# Designing an antibody Fv against a Bradyrhizobium cold-shock protein

Target, a cold-shock protein from Bradyrhizobium: MATGTIKKWIDERGFGFVKPDDGGADVFLHISALPQGAQIEVGMRLSFEVAPDPRSGRTRARDVRLDCV

Starting Fv, numbered sequentially along each chain: VH: EVQLQQSGPELEKPGASVKISCMASGYTSPYVFYNWVKQSNGKSLEWIGNIFTAVDVTRYNQKFKDKATLTVDKSSSTAYMQLKSLTSEDSAVYYCARIEYDPDLDEEYFYWGQGTSVTVSS VL: DIVMTQSPATLSVTPGDRVSLSCRASQSIGIALHWYQQKSHESPRLLIKYNERVGIPSRFSGSGSGSDFTLSINSVEPEDVGVYYCQNDTKKSSTFGSGTKLEIK

The predicted pose of the binder on its target:
């Protein structure tokens, strides 16, 4: 279980990137990995599982939970 | 620079199916949408749907969801659209349009194929 | 469904004229609007994305937000003949206008 903060969100495209708390490389996040009806803004906190994304050379988020107050 | 090459013209009978290809050459990004667009008799453009290759999520215009099937072969960088149960109303030019996002430059790039003519004989 | 309404349907002009092409969305789309030029027997060419020119002559400019958008051509050239389409490109919808045909008198 990793935690991080939404760094970038491209609403028109339904994806963005998470800055992980451990200082690793940015993690790809697609809206299909979010709870239905989730509203996403830069700066939101979340917890997630990290999975490889071999085509991009990056990682992607899975099993995302929004940790907002 | 990415170039898109679509498959050649199709002449088909009513009730048949056709599968149009759109091959991308050049640099390939993982954050790509392949859009498909119909243009009848040089009239207005109709969006059919798209596929986002990073997660293989498809979206369809409701008008076309029972007509078109969108797929991608990532190993060959080729997008496909299959049209089924063809009628004369399906006679049109079909375009693929690729939207590519570069996260390092924070920039979107748009590319269009040359179009594929489909003619359904009456 | 977001309907895109373009006007006029046809615009006949003299080279050097300043022209404006209108595109209206049936509901707000922010700045998620693109403009294309299509010449005879060619695929559409992206001119403007999000009101920003994409490697095109400076005489073209896009403006607007929300539901009302304008493509302006400061001084029409004969090479500008073609059909101009607007497209909304939101995550909710992707639809095109019916086009404005630009022709030279």
């Amino acid at each position: 279980m990793a935690t991080g903060t939404i760094k970038k969100w491209i609403d028109e495209r339904g994806f963005g990137f998470v800055k992980p708390d451990d200082g690793g490389a940015d993690v790809f996040l697609h809206i299909s990995a979010l709870p239905q009806g989730a509203q996403i803004e830069v700066g939101m906190r979340l917890s997630f599982e990290v999975a490889p994304d071999p085509r991009s050379g990056r990682t992607r988020a899975r099993d995302v939970r929004l940790d907002c107050v | 620079e990415v170039q898109l090459q679509q498959s050649g013209p199709e002449l088909e009978k009513p009730g048949a199916s056709v599968k149009i290809s759109c091959m991308a050459s050049g640099y390939t990004s993982p954050y790509v949408f392949y859009n498909w667009v119909k243009q009848s008799n040089g009239k207005s453009l109709e969006w059919i749907g798209n596929i986002f290759t990073a997660v293989d999520v498809t979206r369809y215009n409701q008008k076309f969801k029972d007509k078109a099937t969108l797929t991608v072969d990532k190993s060959s960088s080729t997008a496909y659209m299959q049209l089924k149960s063809l009628t004369s109303e399906d006679s049109a030019v079909y375009y693929c349009a690729r939207i590519e996002y570069d996260p390092d430059l924070d920039e979107e790039y748009f590319y269009w194929g040359q179009g594929t003519s489909v003619t359904v004989s009456s | 469904d977001i309907v895109m309404t373009q006007s006029p349907a046809t615009l006949s002009v003299t080279p050097g004229d300043r022209v404006s092409l209108s595109c209206r969305a049936s509901q707000s789309i922010g700045i998620a609007l693109h403009w294309y030029q299509q010449k005879s027997h060619e695929s559409p060419r992206l001119l403007i994305k999000y009101n920003e020119r994409v490697g095109i002559p400076s005489r073209f400019s896009g403006s607007g937000s929300g539901s009302d958008f304008t493509l302006s051509i400061n001084s029409v050239e004969p090479e500008d003949v073609g059909v101009y389409y607007c497209q909304n490109d939101t995550k909710k919808s992707s639809t095109f206008g019916s086009g404005t045909k630009l022709e030279i008198k």

Every structure and binding outcome described here is a computational prediction, not a measurement.

## CDR-L3 and the VH aromatic residues

The first mutant is VH F110->M + VL K91->Q. VH F110, in CDR-H3, grazes target R13. VL K91, in CDR-L3, lies against a target loop, with a salt bridge to D11 and a backbone hydrogen bond to E12. Predicted affinity is about unchanged, so the starting design remains the parent. VH M110 has no lasting contact, and VL Q91 keeps only packing against target E12. New contacts, including a salt bridge from VH D56 to target R55, may offset the losses.

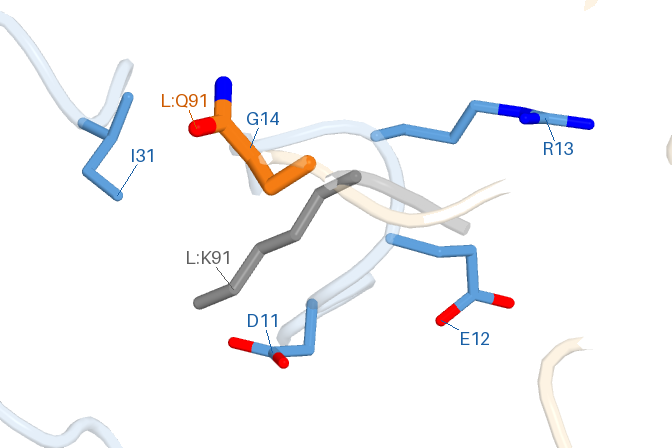
VL K91->Q, with the old side chain gray, the new one orange, and target D11, E12, R13, G14 and I31 blue. Dashes in these pictures mark polar contacts in a single prediction; the text goes by what most predictions agree on, which may be fewer bonds.

VH Y31->W + VH F52->Y enlarges two rings. VH Y31, in CDR-H1, touches target F17, F28 and R58, while VH F52, in CDR-H2, touches target F15, F28 and H30. The mutant is a far poorer predicted binder. It cannot be placed reliably on the target, so crowding against these aromatic strand residues is only a possible cause.

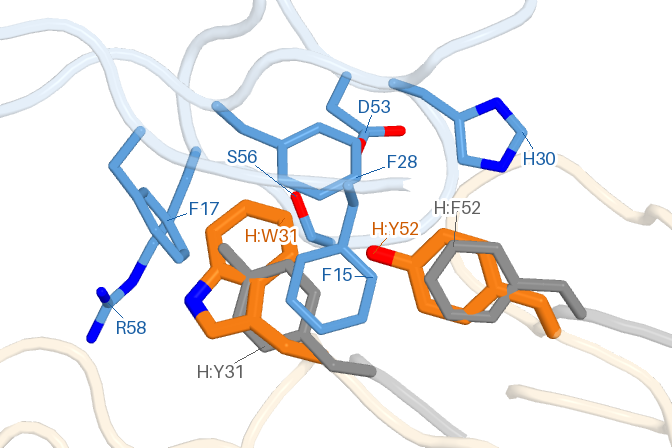
VH Y31->W + VH F52->Y near target F15, F17, F28, H30 and R58.

VL K91->F replaces the lysine that pairs with target D11 and rests on E12. Predicted affinity is higher, and this mutant becomes the parent. VL F91 gives up the salt bridge but keeps the backbone bond, and lies against target E12, R13, G14 and I31. VH D56 also pairs with target R55. The ring's broader packing is probably worth more than an exposed charge pair.

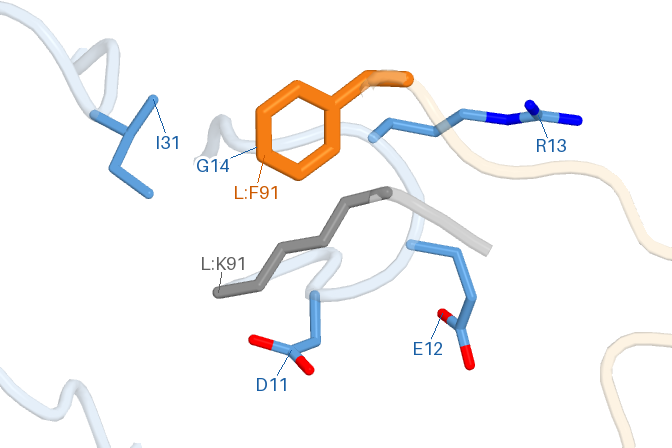
VL K91->F near target D11 to G14 and I31, with the old binder laid onto the new pose.

VH Y101->V shrinks a CDR-H3 residue that covers target I10, F15 and F17. The result is a far poorer predicted binder, with no dependable model of the complex. Valine is probably too short to span this hydrophobic patch.

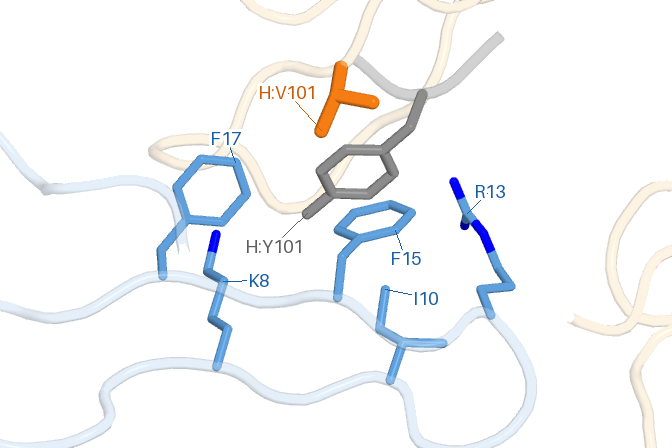
VH Y101->V near target I10, F15 and F17.

VH F52->S + VL Y50->G removes one ring from target F15, F28 and H30 and another, in CDR-L2, from target E12. Predicted affinity is lower. Neither new residue holds a contact, and VH A54 comes away from target F28. Lost packing is the likely cause, though the two edits cannot be separated.

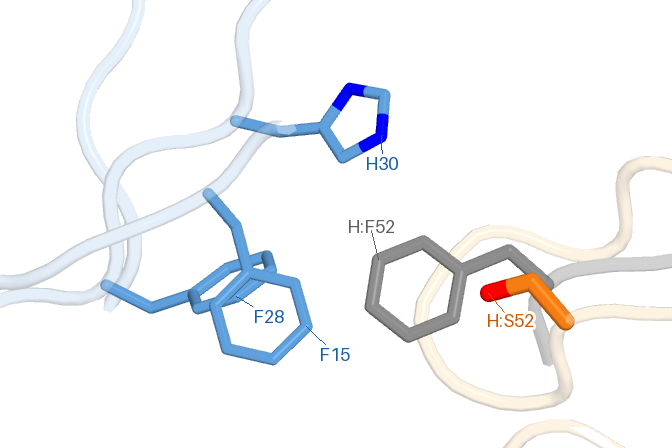
VH F52->S near target F15, F28 and H30.

## The CDR1 loops and the contacts around target E12 and R13

VL I31->V trims a CDR-L1 residue that has no stable contact with the target. Predicted affinity stays about level, and the parent is kept. VL V31 brushes target E12. VL Y50 gains a hydrogen bond to target R13 while VH A54 loses one to target R55, changes that may cancel.

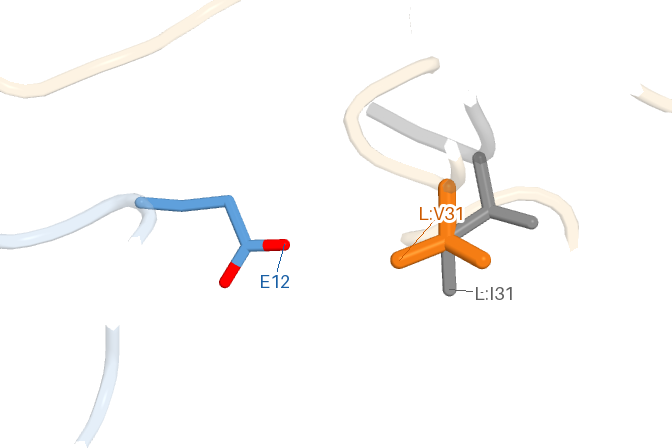
VL I31->V beside target E12.

The next mutant is VH P30->D + VH F33->M + VL D89->S. In the parent, VH P30 touches target S56, VH F33 lies on target R13 and F15, and VL D89 forms a salt bridge with that same arginine. Predicted affinity is far lower, and no trustworthy pose emerges. Removing both a ring and a countercharge from target R13 may be responsible, but no single edit can be blamed.

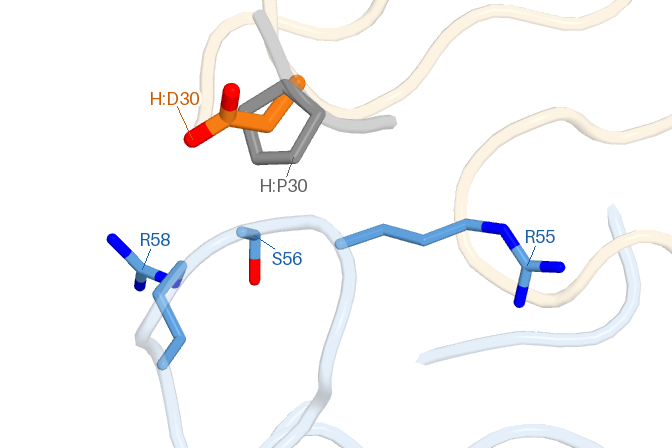
VH P30->D near target R55, S56 and R58.

VL F91->P replaces the residue that bonds to the backbone of target E12 and covers target E12 to G14 and I31. This is a far poorer predicted binder. VL P91 touches only target E12, and VH A54 loses target F28. Proline has neither a backbone NH to donate nor an aromatic ring's reach, and both probably matter.

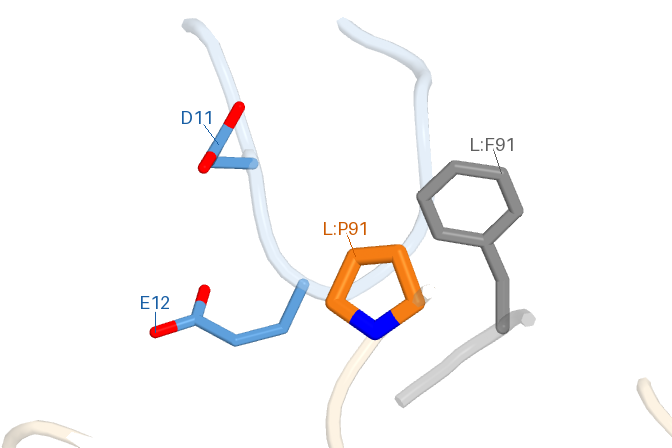
VL F91->P near target D11 and E12, with the old binder laid onto the new pose.

VH F110->L + VL D89->S + VL F91->N alters three neighbours of target R13: a glancing contact, a salt bridge and the ring spread over its loop. Predicted affinity comes out far lower. VH L110 loses contact, and VL S89 only skims target E12 and R13. VL N91 keeps the backbone bond but rests on target E12 alone, suggesting that this bond cannot make up for the lost packing and charge pair.

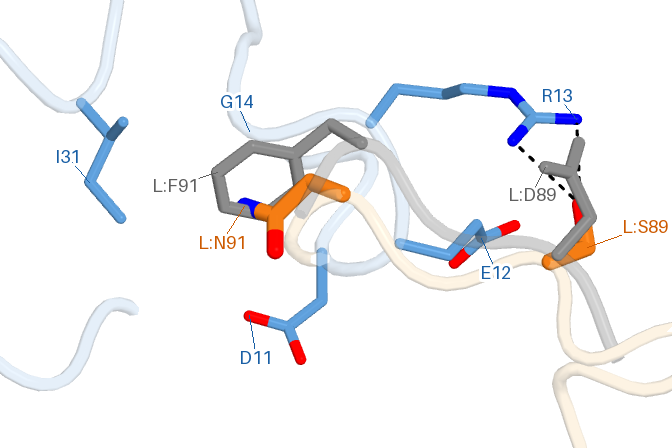
VL D89->S + VL F91->N near target D11 to G14 and I31.

VH F33->P + VH Y101->R + VH F110->K replaces three rings that between them touch target I10, R13, F15 and F17. The mutant is a far poorer predicted binder, and its placement is uncertain. Plausibly it strips cover from the hydrophobic patch while bringing positive charge near target K8 and R13.

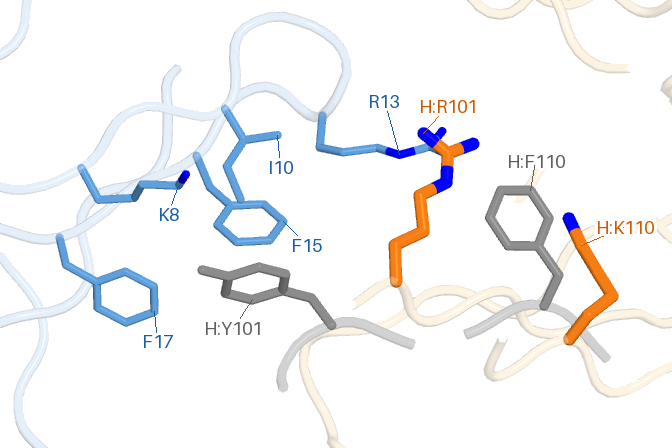
VH Y101->R + VH F110->K near target K8, I10, R13, F15 and F17, with the mutant laid onto the parent's pose.

In VH P30->F + VL I31->V + VL L33->F, only the proline starts with a steady contact, to target S56. The mutant is a better predicted binder, and all three edits pass into the parent. VH F30 reaches target D53, R55 and S56, VL V31 makes a backbone hydrogen bond to target E12, and VL F33 has no stable contact. Target R55 loses its bonds to VH A54 and VH D56. Wider packing by VH F30 is a plausible reason, since VL I31->V alone is neutral, but either VL edit may contribute in combination.

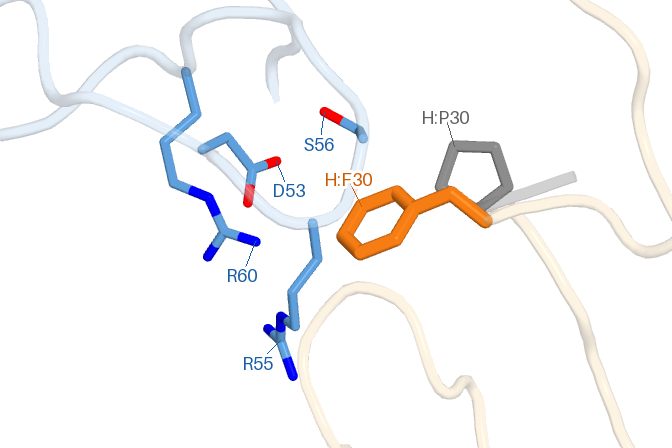
VH P30->F near target D53, R55, S56 and R60.

## The VH loops over the target's strands

VH Y31->G deletes the side chain lying on target F17 and F28. Predicted affinity is far lower. VH G31 holds no contact, and VH F30 leaves target R55 and meets those two rings instead. The neighbouring phenylalanine apparently cannot stand in for the tyrosine.

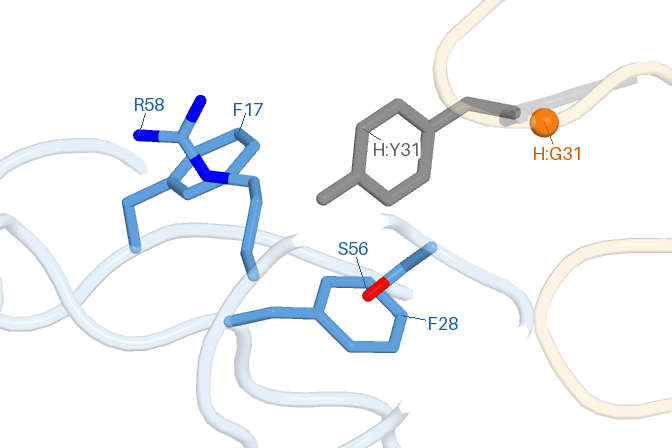
VH Y31->G near target F17, F28, S56 and R58.

VH Y101->K puts a flexible, charged chain in place of the ring on target I10, F15 and F17. It gives a far poorer predicted binder with no reliable pose. Together with the valine result, this suggests that neither length nor hydrophobicity alone replaces a broad ring.

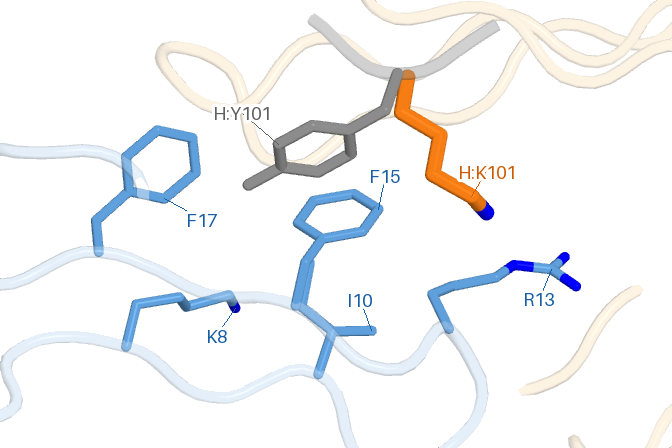
VH Y101->K near target K8, I10, R13, F15 and F17, with the mutant laid onto the parent's pose.

VH S29->L + VH V57->T changes a CDR-H1 serine with no lasting contact and a CDR-H2 valine that grazes target H30. Predicted affinity is higher, and the mutant becomes the parent. VH L29 still has no steady contact and VH T57 still only grazes target H30, so the contacts do not explain the gain.

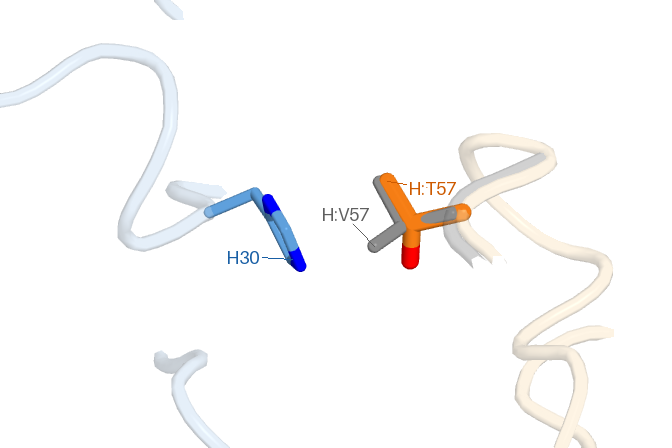
VH V57->T beside target H30.

VH F52->L + VH P103->H edits the ring on target F15, F28 and H30 and a CDR-H3 proline on target F17 and R58. The pair makes a far poorer predicted binder. VH L52 retains only target F15. VH H103 keeps target F17 and trades R58 for a hydrogen bond to target D26, while VH A54 loses its backbone bond to target R60. Reduced cover of the strands probably outweighs the contacts gained.

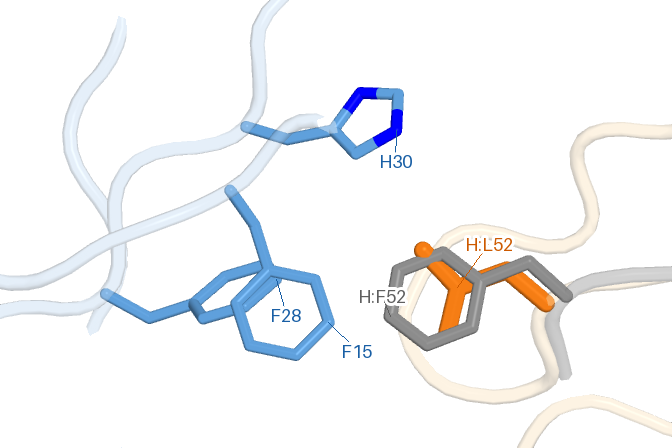
VH F52->L near target F15, F28 and H30.

VH Y101->H sets a smaller, more polar ring where tyrosine meets target I10, F15 and F17. Predicted affinity is far lower. VH H101 touches target F15 and F28 but leaves I10 and F17, and VH F33 loses target F15. The patch seems to need a large, mostly hydrophobic ring.

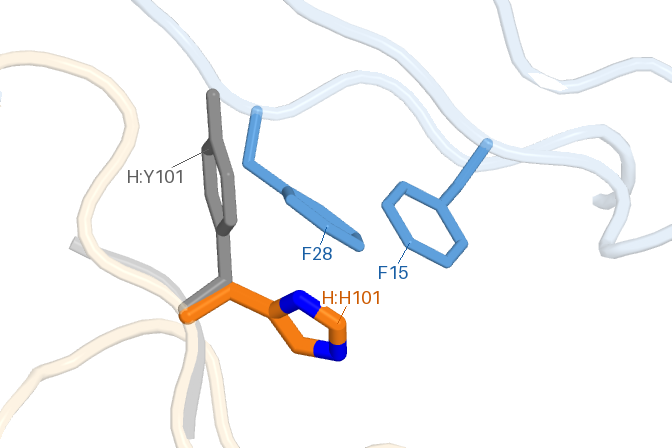
VH Y101->H near target F15 and F28, with the old binder laid onto the new pose.

VH F30->M + VH P103->D replaces the ring on target R55 and S56 and the proline on target F17 and R58. This mutant is a poorer predicted binder. VH M30 holds only target S56. VH D103 stays on target F17 and pairs with target R58, but VH D104 loses its own bridge to that arginine. The new acid therefore seems merely to relocate a salt bridge, while packing shrinks.

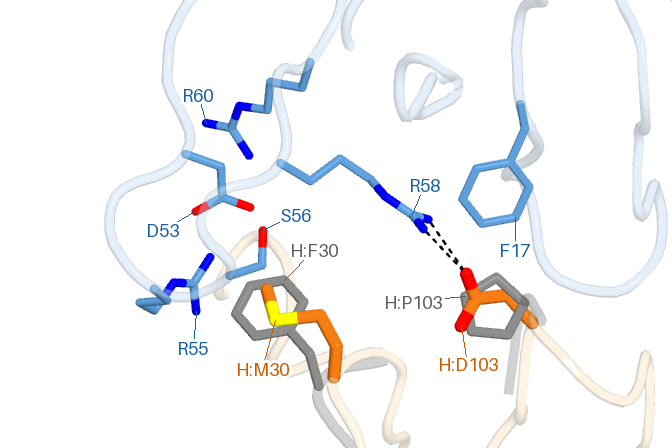
VH F30->M + VH P103->D near target F17, R55, S56 and R58.

## The whole interface

The best design carries VH S29->L + VH P30->F + VH V57->T + VL I31->V + VL L33->F + VL K91->F, and is a far better predicted binder than the starting Fv.

Final Fv: VH: EVQLQQSGPELEKPGASVKISCMASGYTLFYVFYNWVKQSNGKSLEWIGNIFTAVDTTRYNQKFKDKATLTVDKSSSTAYMQLKSLTSEDSAVYYCARIEYDPDLDEEYFYWGQGTSVTVSS VL: DIVMTQSPATLSVTPGDRVSLSCRASQSIGVAFHWYQQKSHESPRLLIKYNERVGIPSRFSGSGSGSDFTLSINSVEPEDVGVYYCQNDTFKSSTFGSGTKLEIK

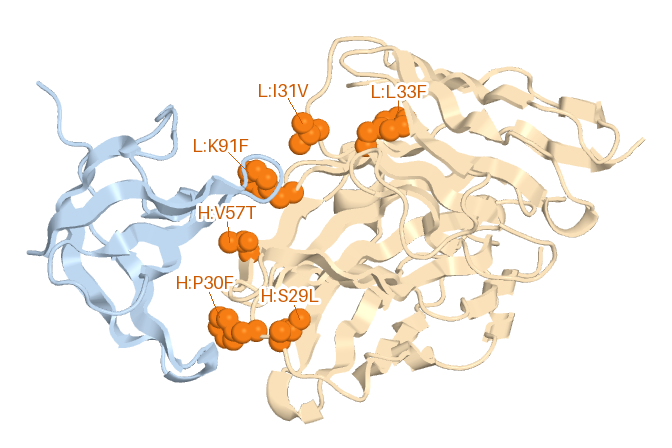
The final complex, with the target pale blue, the binder pale orange and the side chains that differ from the start as orange spheres.

The predictions favor aromatic cover of the target's strand residues I10, F15, F17, F28 and H30. Single edits support tyrosine at VH 31 and VH 101, while support for phenylalanine at VH 33 and VH 52 comes only from combined edits. They also favor phenylalanine at VL 91, with its backbone bond to target E12 intact, and less certainly at VH 30, beside target R55 and S56.

Around these rings, the favored design keeps acids opposite the target's basic residues: VL D89 and VH E108 at R13, VH D104 at R58, and VH D106 at K8. None of these is tested alone.

The predictions argue against small, flexible or charged replacements for the central rings, histidine at VH 101, proline at VL 91, and enlarging VH 31 and VH 52 together.